Fitting a helical minibinder to a Massilia AAA family ATPase

A protein surface that mixes greasy and charged groups sets a binder two chemical tasks at once. Exposed aromatic and aliphatic side chains must be covered by something of matching shape, while nearby charges need either a polar partner or continued access to water. The site considered here, on an AAA family ATPase from Massilia, is such a surface, and the binder is a helical miniprotein of 63 residues.

The target sequence, which may be one domain of the protein, is: MTLVCLLGRHGSGKSTIGADLVPHGFQHTSVGVLRRLAKASQFPVDVPAALMMAMRRERAGSPMSALTAQKLVDHAAASPKAVLDGFPSSVEHLALLPAHTVFCVVWTPAKLRLQRLKHRSDTTKRVWTPGLHSEREATLPVLLWTLRRTRRCIFVSNSSTPRDAVIKMLEKLGAT

The starting design is: MSRRERQIARLRRIIRGQEAWLRDVERLHANSTSGENIAFYAWFIEQKRDLIRDLKADLRALE

Computed backbone of the complex, before any changes:
Amino acid sequence: MTLVCLLGRHGSGKSTIGADLVPHGFQHTSVGVLRRLAKASQFPVDVPAALMMAMRRERAGSPMSALTAQKLVDHAAASPKAVLDGFPSSVEHLALLPAHTVFCVVWTPAKLRLQRLKHRSDTTKRVWTPGLHSEREATLPVLLWTLRRTRRCIFVSNSSTPRDAVIKMLEKLGAT
Amino acid sequence: MSRRERQIARLRRIIRGQEAWLRDVERLHANSTSGENIAFYAWFIEQKRDLIRDLKADLRALE
């Protein structure tokens, strides 16, 4: 049983890497996708209804509750290989993850990450929106600081293609 | 206090905290003798600078 959590800033390509792990036998669970589907009452067939109901009750902008987080971890742990994207998002979540969980830190050079974010912004009409995404990302340094000292972390640069990042990740995962 | 004003105050507080932490990590980096720690601190400093830049851009957009 293999459980990987993807960590990284908005624009780092985490979701693409998660999706690109599926051909390698991973169940990919994206918290962002589940939140959107739960809000739209579109429950995936392969995700427990209890988890989707719990996700729907979660408040935007707050860390996932321990109850919902436990259901999410149980769902992922039911697969022989699983990758979670968008969890953990707080230090309190770490106690819920099995000791053998691997944390894959995906990073992209700042210039490329900003180019990706600018392109996305240019394709949408911007309305004044307090709390752009950066504030929520302020918890990431805390997670990394804690995890680096206490859990298995692997670092993968996503500066070329997501396929290259997946290959590097699988090599590091196998090297133990 | 308006929602916007509360957000501005929160962002300022967050930025100050991140800047203080950055200074602490810069001291750890300068004092480190382990190659692995030196590389991690250098990487972490760059990620934190990127985050602070983005937080400041968010603040400017609200002001």
């Amino acid at each position: 049983m293999t459980l990987v959590c993807l960590l990284g800033r908005h624009g780092s390509g985490k979701s693409t890497i998660g999706a690109d792990l599926v051909p390698h036998g991973f169940q990919h669970t994206s918290v962002g996708v589940l939140r959107r589907l739960a809000k739209a009452s579109q429950f995936p067939v392969d995700v427990p209804a209890a988890l989707m109901m719990a996700m729907r009750r979660e408040r935007a902008g707050s860390p996932m509750s321990a109850l919902t987080a436990q259901k999410l971890v149980d769902h992922a742990a039911a697969s022989p290989k699983a990758v979670l994207d968008g969890f953990p998002s707080s230090v309190e979540h770490l106690a819920l993850l099995p000791a053998h969980t691997v944390f894959c830190v995906v990073w992209t050079p700042a210039k490329l990450r900003l180019q990706r974010l600018k392109h996305r912004s240019d394709t949408t009409k911007r309305v004044w929106t307090p709390g752009l995404h950066s504030e929520r990302e302020a918890t990431l340094p805390v997670l990394l600081w804690t995890l680096r000292r206490t859990r298995r972390c692997i670092f993968v640069s996503n500066s070329s293609t997501p396929r290259d990042a997946v290959i590097k990740m699988l090599e590091k995962l196998g090297a133990t | 206090m308006s929602r916007r004003e509360r957000q501005i105050a929160r962002l300022r507080r967050i930025i100050r905290g991140q800047e203080a932490w950055l200074r602490d990590v810069e001291r750890l980096h300068a004092n480190s003798t382990s190659g692995e720690n030196i590389a991690f601190y250098a990487w972490f400093i760059e990620q934190k600078r990127d985050l602070i830049r983005d937080l400041k851009a968010d603040l400017r957009a609200l002001e």

All structures and binding outcomes described here are predictions, with no measured affinities behind them.

In the starting model, the binder's first helix runs from the target's Glu135 to its Trp145. The second lays aromatic side chains over the patch around the target's Trp145 and Trp107, then continues toward its Arg9, Arg113 and Ser134. Each candidate carries replacements in the binder and is compared with the parent, the best design up to that point.

The first candidate combines tryptophan 21 to phenylalanine with aspartate 58 to leucine, and predicted binding is greatly reduced. In the parent, Trp21 lies against the target's Pro141, Val142 and Trp145, while Asp58 touches the target's Leu132 and hydrogen-bonds to the backbone and side chain of Ser134. The candidate cannot be placed reliably on the target, and this result alone does not separate the two replacements.

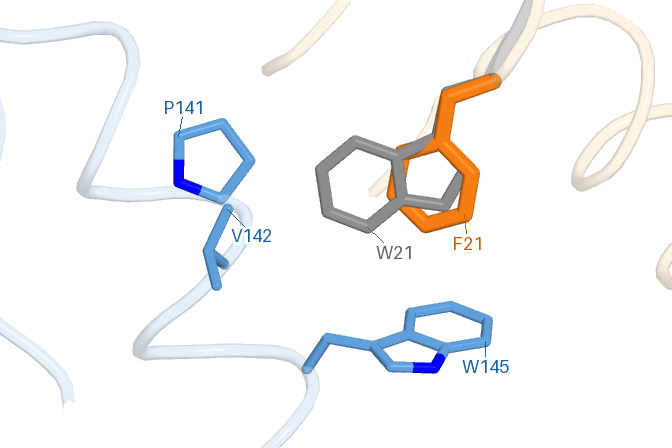
Tryptophan 21 to phenylalanine, overlaid on the parent's pose near Pro141, Val142 and Trp145, with the old side chain gray, the new one orange and target residues blue. Throughout, dashed lines are the polar contacts of just the one model drawn; a bond that most other predictions lack is treated as absent in the text.

Aspartate 58 to leucine, made alone, is predicted to impair binding severely. Again no dependable pose emerges. Leucine cannot reproduce the hydrogen bonds to the target's Ser134, on which this parent may rely. Since this replacement suffices for the loss, the preceding candidate says little about Phe21.

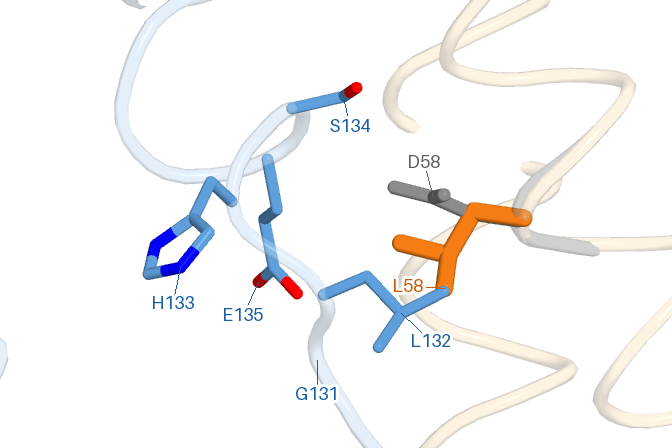
Aspartate 58 to leucine, overlaid on the parent's pose beside target residues Gly131 to Glu135.

With tryptophan 43 to aspartate, the design is a far poorer predicted binder. Trp43 spans a hydrophobic patch formed by the target's Val105, Trp107, Leu144 and Phe155. A short carboxylate would leave much of it uncovered and be costly to remove from water, which plausibly explains why the complex becomes uncertain.

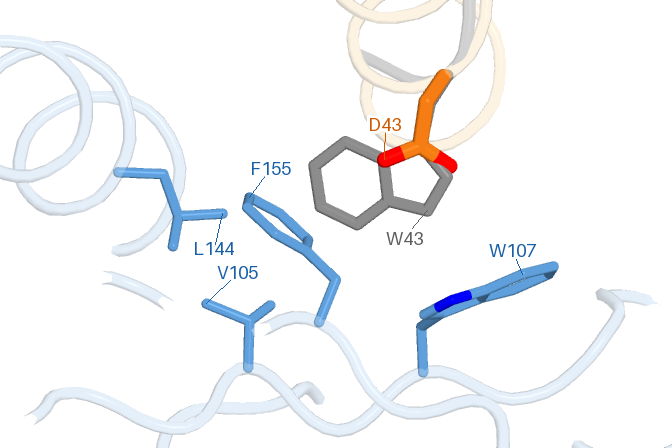
Tryptophan 43 to aspartate, overlaid on the parent's pose by Val105, Trp107, Leu144 and Phe155.

Leucine 51 to histidine is predicted to be very harmful. Leu51 nestles among the target's Arg9, Glu137 and Pro141, and the histidine variant finds no convincing arrangement. Despite the charged neighbours, the position may call for nonpolar packing, since arginine and glutamate also offer stretches of hydrocarbon.

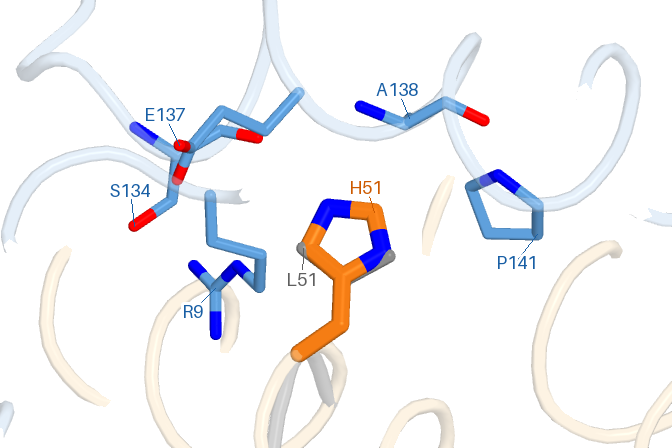
Leucine 51 to histidine, overlaid on the parent's pose among Arg9, Glu137 and Pro141.

After leucine 55 to phenylalanine, predicted binding is sharply reduced. Leu55 rests against the target's Ser134, whereas the variant has no trustworthy pose. A larger, rigid ring may not fit where the binder approaches the target so closely.

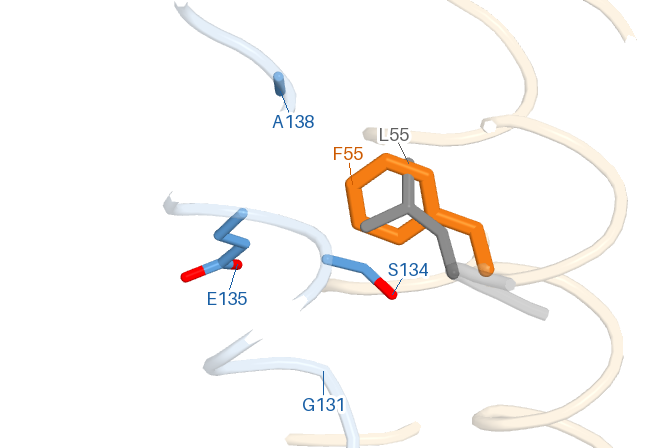
Leucine 55 to phenylalanine, with the target's Gly131, Ser134, Glu135 and Ala138.

Phenylalanine 44 to methionine yields a much poorer predicted binder. Phe44 meets the rings of the target's Pro141 and Trp145, and without it the binder's placement is unresolved. Methionine is also hydrophobic, so the missing property is probably the flat, rigid aromatic face.

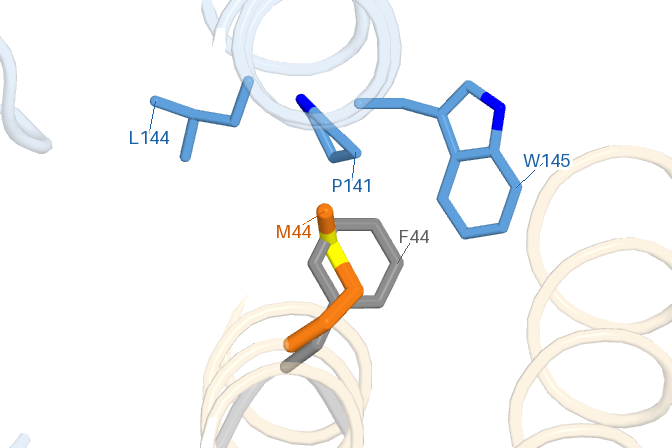
Phenylalanine 44 to methionine, with the target's Pro141, Leu144 and Trp145.

Leucine 51 to glutamate is predicted to impair binding. The binder adopts a different pose, in which Glu51 has no persistent contact with the target. The packing against the target's Arg9, Glu137 and Pro141 is gone, and no salt bridge to Arg9 takes its place. Like histidine, glutamate suggests that polarity is unwelcome here.

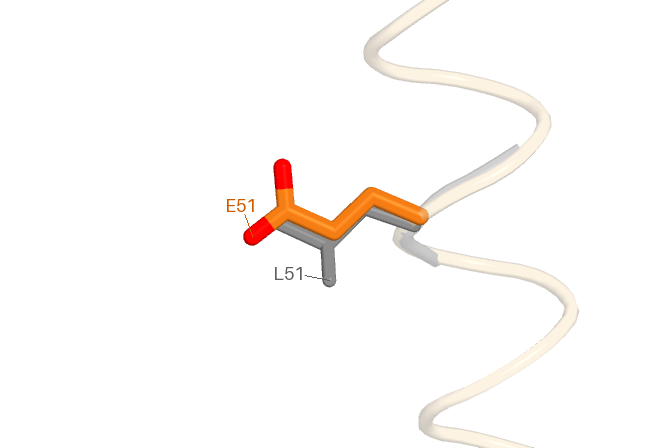
Leucine 51 to glutamate, with the parent overlaid on the new pose and no target residue close enough to draw.

Arginine 53 to proline together with aspartate 54 to glutamate is predicted to be highly harmful. In the parent, Arg53 sits near the like charge of the target's Arg113, and Asp54 forms salt bridges with the target's Arg9 and Arg113. The candidate settles into no reliable complex. Proline could disrupt the helix and glutamate could misplace the charge, but neither is tested alone.

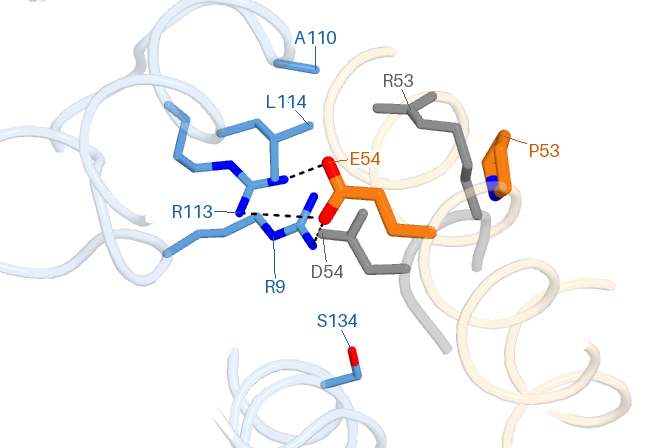
Arginine 53 to proline and aspartate 54 to glutamate, with the target's Arg9, Ala110 and Arg113.

When aspartate 58 to glutamate is paired with leucine 62 to tyrosine, predicted binding is heavily reduced. Leu62 has no regular target contact in the parent, and the variant's pose is too uncertain to interpret. The longer acid might miss the hydrogen bonds that Asp58 makes to the target's Ser134, though tyrosine could also be responsible.

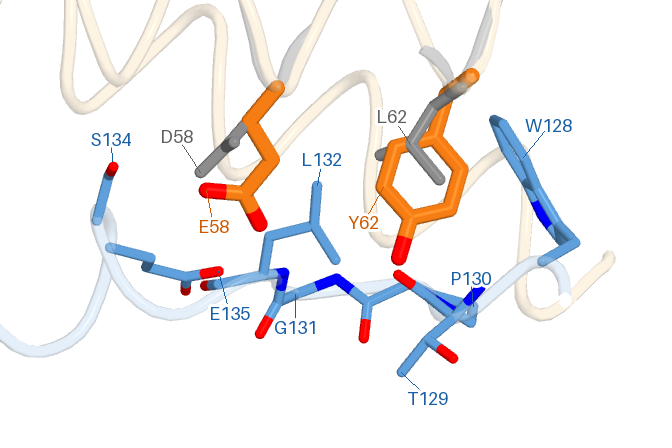
Aspartate 58 to glutamate and leucine 62 to tyrosine, overlaid on the parent's pose near Gly131, Leu132 and Ser134.

Aspartate 24 to tyrosine is predicted to improve binding. Asp24 makes no lasting contact, while Tyr24 just grazes the target's Trp145. An aromatic ring may suit the edge of this hydrophobic patch better than a charge does, but so light a contact does not fully explain the gain. This candidate becomes the parent.

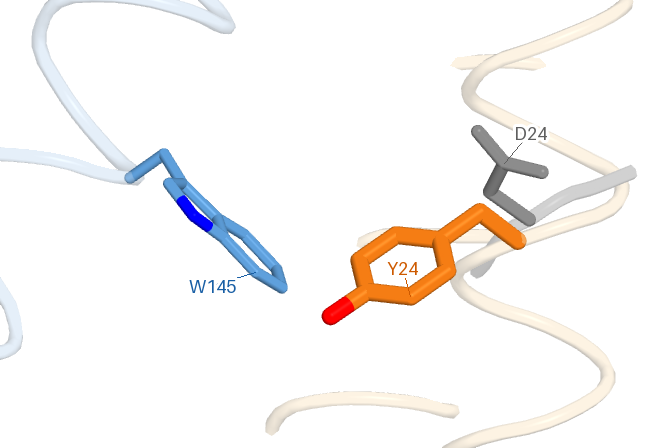
Aspartate 24 to tyrosine, beside the target's Trp145.

Glutamine 47 to histidine makes a far poorer predicted binder. Gln47 only brushes the target's Trp107, whereas His47 presses against the target's Arg9, Leu140 and Leu144. Added contact is therefore no guarantee of a better prediction, and the stiff, polar ring may crowd a space that flexible glutamine fits.

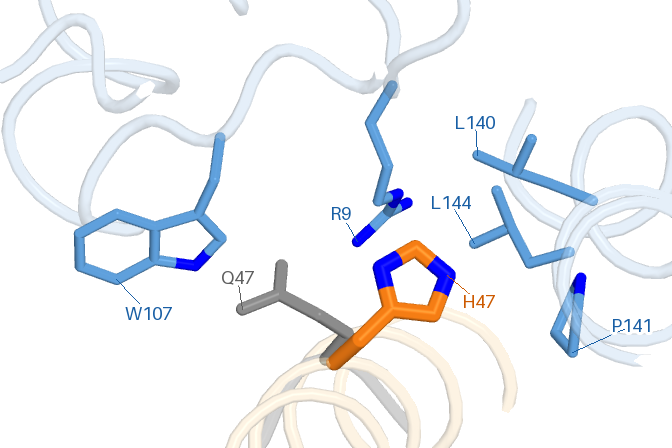
Glutamine 47 to histidine, with the target's Arg9, Trp107, Leu140 and Leu144.

For aspartate 50 to lysine with aspartate 54 to serine, predicted binding is drastically reduced, and no credible pose remains. Asp50 lies against the target's Ala110, and Asp54 pairs with the target's Arg9 and Arg113. Removing both acids and adding a positive charge probably sets the binder against this basic patch, although the share of each replacement is unknown.

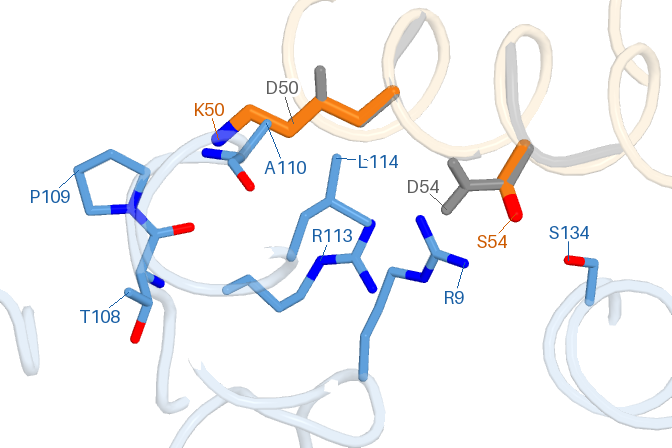
Aspartate 50 to lysine and aspartate 54 to serine, overlaid on the parent's pose near Arg9, Ala110 and Arg113.

Arginine 53 to isoleucine is predicted to impair binding greatly. In the current parent, Arg53 makes only glancing contact with the target's Ala110. Ile53 makes no consistent contact, and the binder's Leu51 gains one with the target's Ser134. These small shifts do not account for so large a loss.

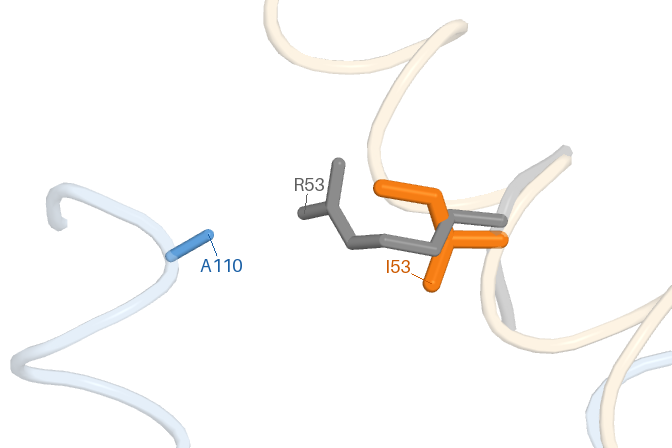
Arginine 53 to isoleucine, near the target's Ala110.

Leucine 28 to threonine leaves predicted binding much reduced. Leu28 helps cover the target's Trp145, and Thr28 no longer holds that contact. Threonine is shorter, more polar and less favourable in a helix, any of which could weaken this end of the interface.

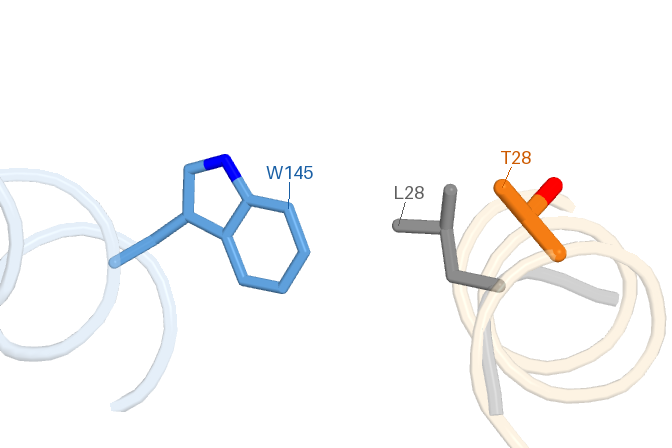
Leucine 28 to threonine, near the target's Trp145.

Aspartate 58 to leucine, now made in the parent carrying Tyr24, is predicted to be helpful. Here Asp58 lies against the target's Pro130 and Gly131, hydrogen-bonding to the Gly131 backbone and to Ser134, while Leu58 simply rests on Gly131. Elsewhere the binder's Leu11 gains contact with the target's Glu135 as its Ile14 loses it, and its Leu51 reaches the target's Ser134. The same replacement was very harmful in the starting design, so the Ser134 hydrogen bond is not always needed. Tyr24 may let the binder settle in a way that accommodates leucine, though the contacts do not show how. Leu58 is carried forward.

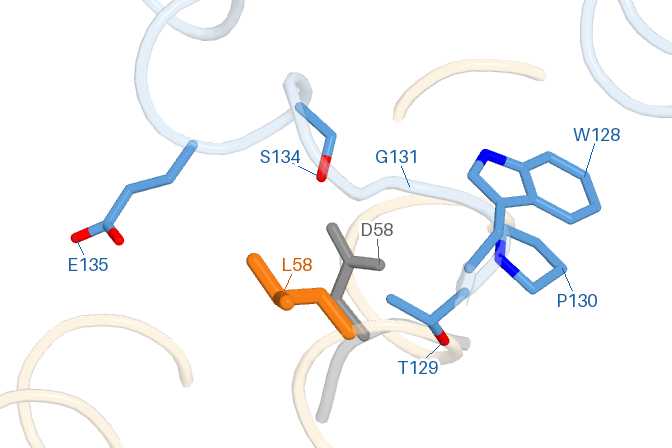
Aspartate 58 to leucine, with the target's Pro130, Gly131 and Ser134.

Glutamine 47 to histidine, repeated in this new parent, is predicted to be very harmful. The faint contact of Gln47 with the target's Trp107 gives way to a complex with no well-defined pose. A large loss in both backgrounds supports the idea that histidine fits this space badly.

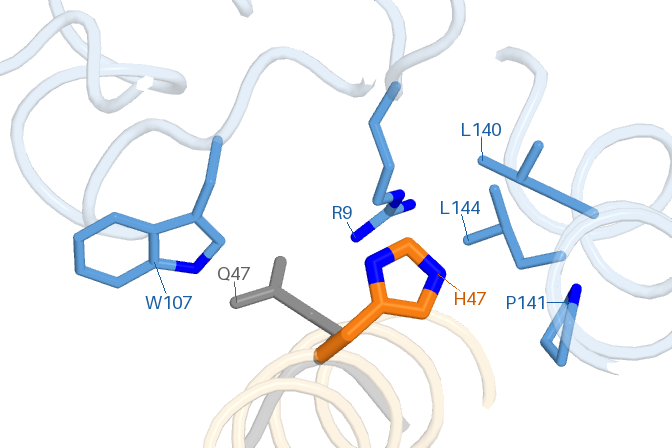
Glutamine 47 to histidine, with the target's Arg9, Trp107, Pro141 and Leu144.

With phenylalanine 40 to glutamate and lysine 48 to threonine, predicted binding is essentially unchanged. Phe40 touches the target's Trp145, Arg148 and Phe155, whereas Glu40 keeps only Arg148 and forms a salt bridge with it. Position 48 skims the target's Pro141 either way. The binder's Asn37 loses its hydrogen bond to Arg148, and its Trp21 and Phe44 leave Pro141, while its Phe44 and Ile14 gain the target's Leu144 and Glu135, respectively. The salt bridge may offset the lost packing. The parent is retained.

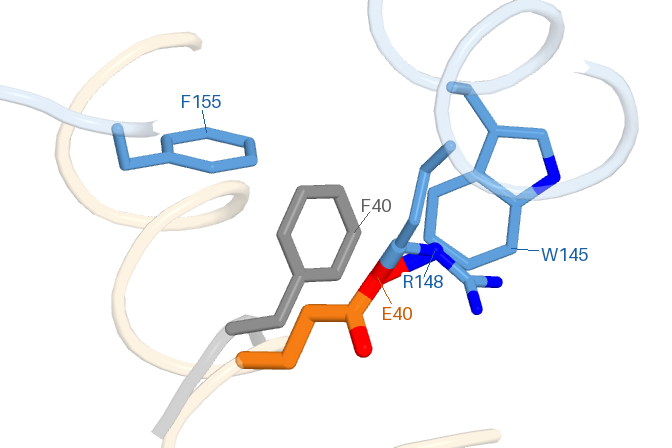
Phenylalanine 40 to glutamate, with the target's Trp145, Arg148 and Phe155.

Glutamine 7 to histidine together with tryptophan 21 to phenylalanine gives a better predicted binder. His7 preserves the hydrogen bond to the target's Glu135, and the smaller Phe21 still covers the target's Pro141, Val142 and Trp145. The binder's Ile14 regains Glu135 and its Lys48 comes to rest on Pro141, while its Leu51 loses the target's Glu137. The helices may seat slightly better, but the gain cannot be assigned to either replacement. Both pass into the parent.

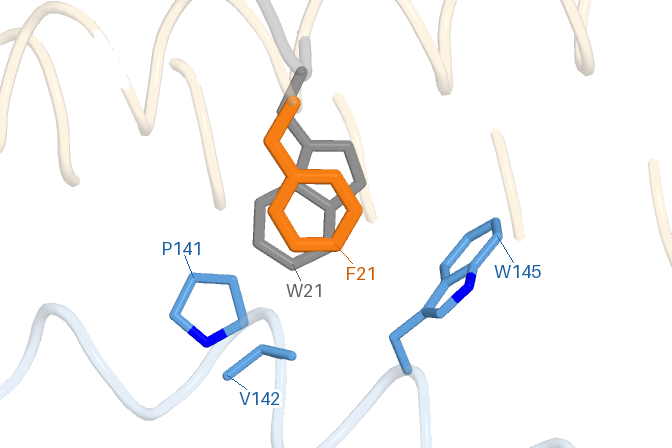
Tryptophan 21 to phenylalanine, with the target's Pro141, Val142 and Trp145.

Isoleucine 14 to glutamate is predicted to impair binding severely, leaving the pose in doubt. Ile14 lies against the target's Glu135, so the replacement puts one acid beside another. Charge repulsion and the loss of nonpolar packing are both likely contributors.

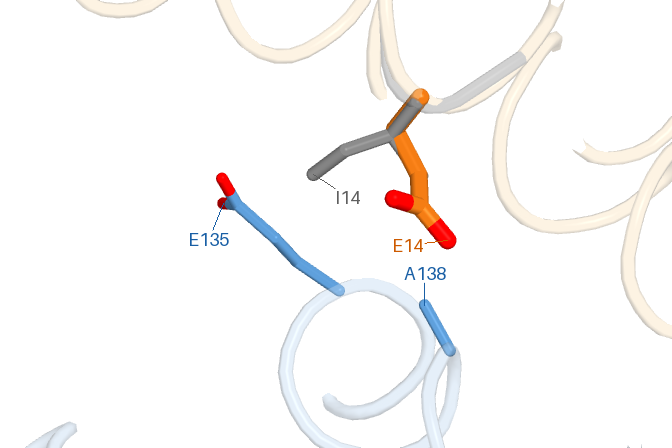
Isoleucine 14 to glutamate, overlaid on the parent's pose near Glu135 and Ala138.

The best design overall therefore carries His7, Phe21, Tyr24 and Leu58. Its predicted binding is greatly improved over the start, and its interface is modelled with confidence.

Its sequence is: MSRRERHIARLRRIIRGQEAFLRYVERLHANSTSGENIAFYAWFIEQKRDLIRDLKALLRALE

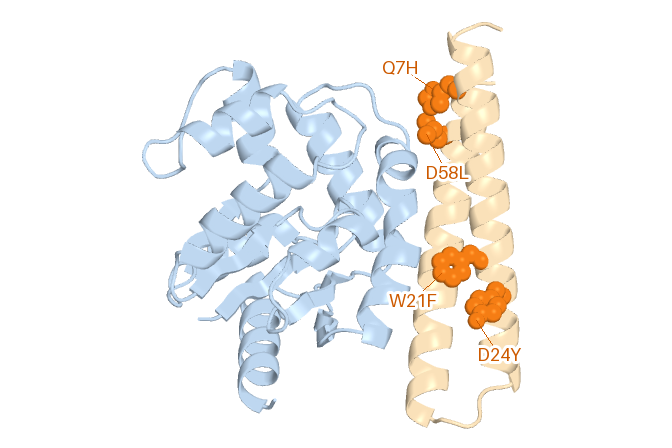
The final complex, with the target pale blue, the binder pale orange and the side chains that differ from the start as orange spheres.

The predictions favour a binder that covers the target's hydrophobic patch with large nonpolar side chains. The binder's Trp43 spans the target's Val105, Trp107, Leu144 and Phe155, while aromatic rings at binder positions 21 and 44 and leucine at 28 gather around the target's Trp145, with tyrosine preferred to aspartate at nearby position 24. Position 40, at the rim, appears able to trade its ring for an acid facing the target's Arg148, at least alongside Thr48.

Around that core, the models favour an acidic pair at binder positions 50 and 54 near the target's Arg9 and Arg113, and hydrogen-bond donors or positive charge at 7 and 10 facing the target's Glu135. Binder positions 14, 51 and 55 do best with their aliphatic side chains, even beside polar target residues. Leucine at 58 is favoured only with Tyr24 already present, so a replacement's value can depend on the rest of the design. The predictions argue against acids at 14, 43 and 51, histidine at 47 or 51, threonine at 28, methionine at 44, phenylalanine at 55 and isoleucine in place of Arg53.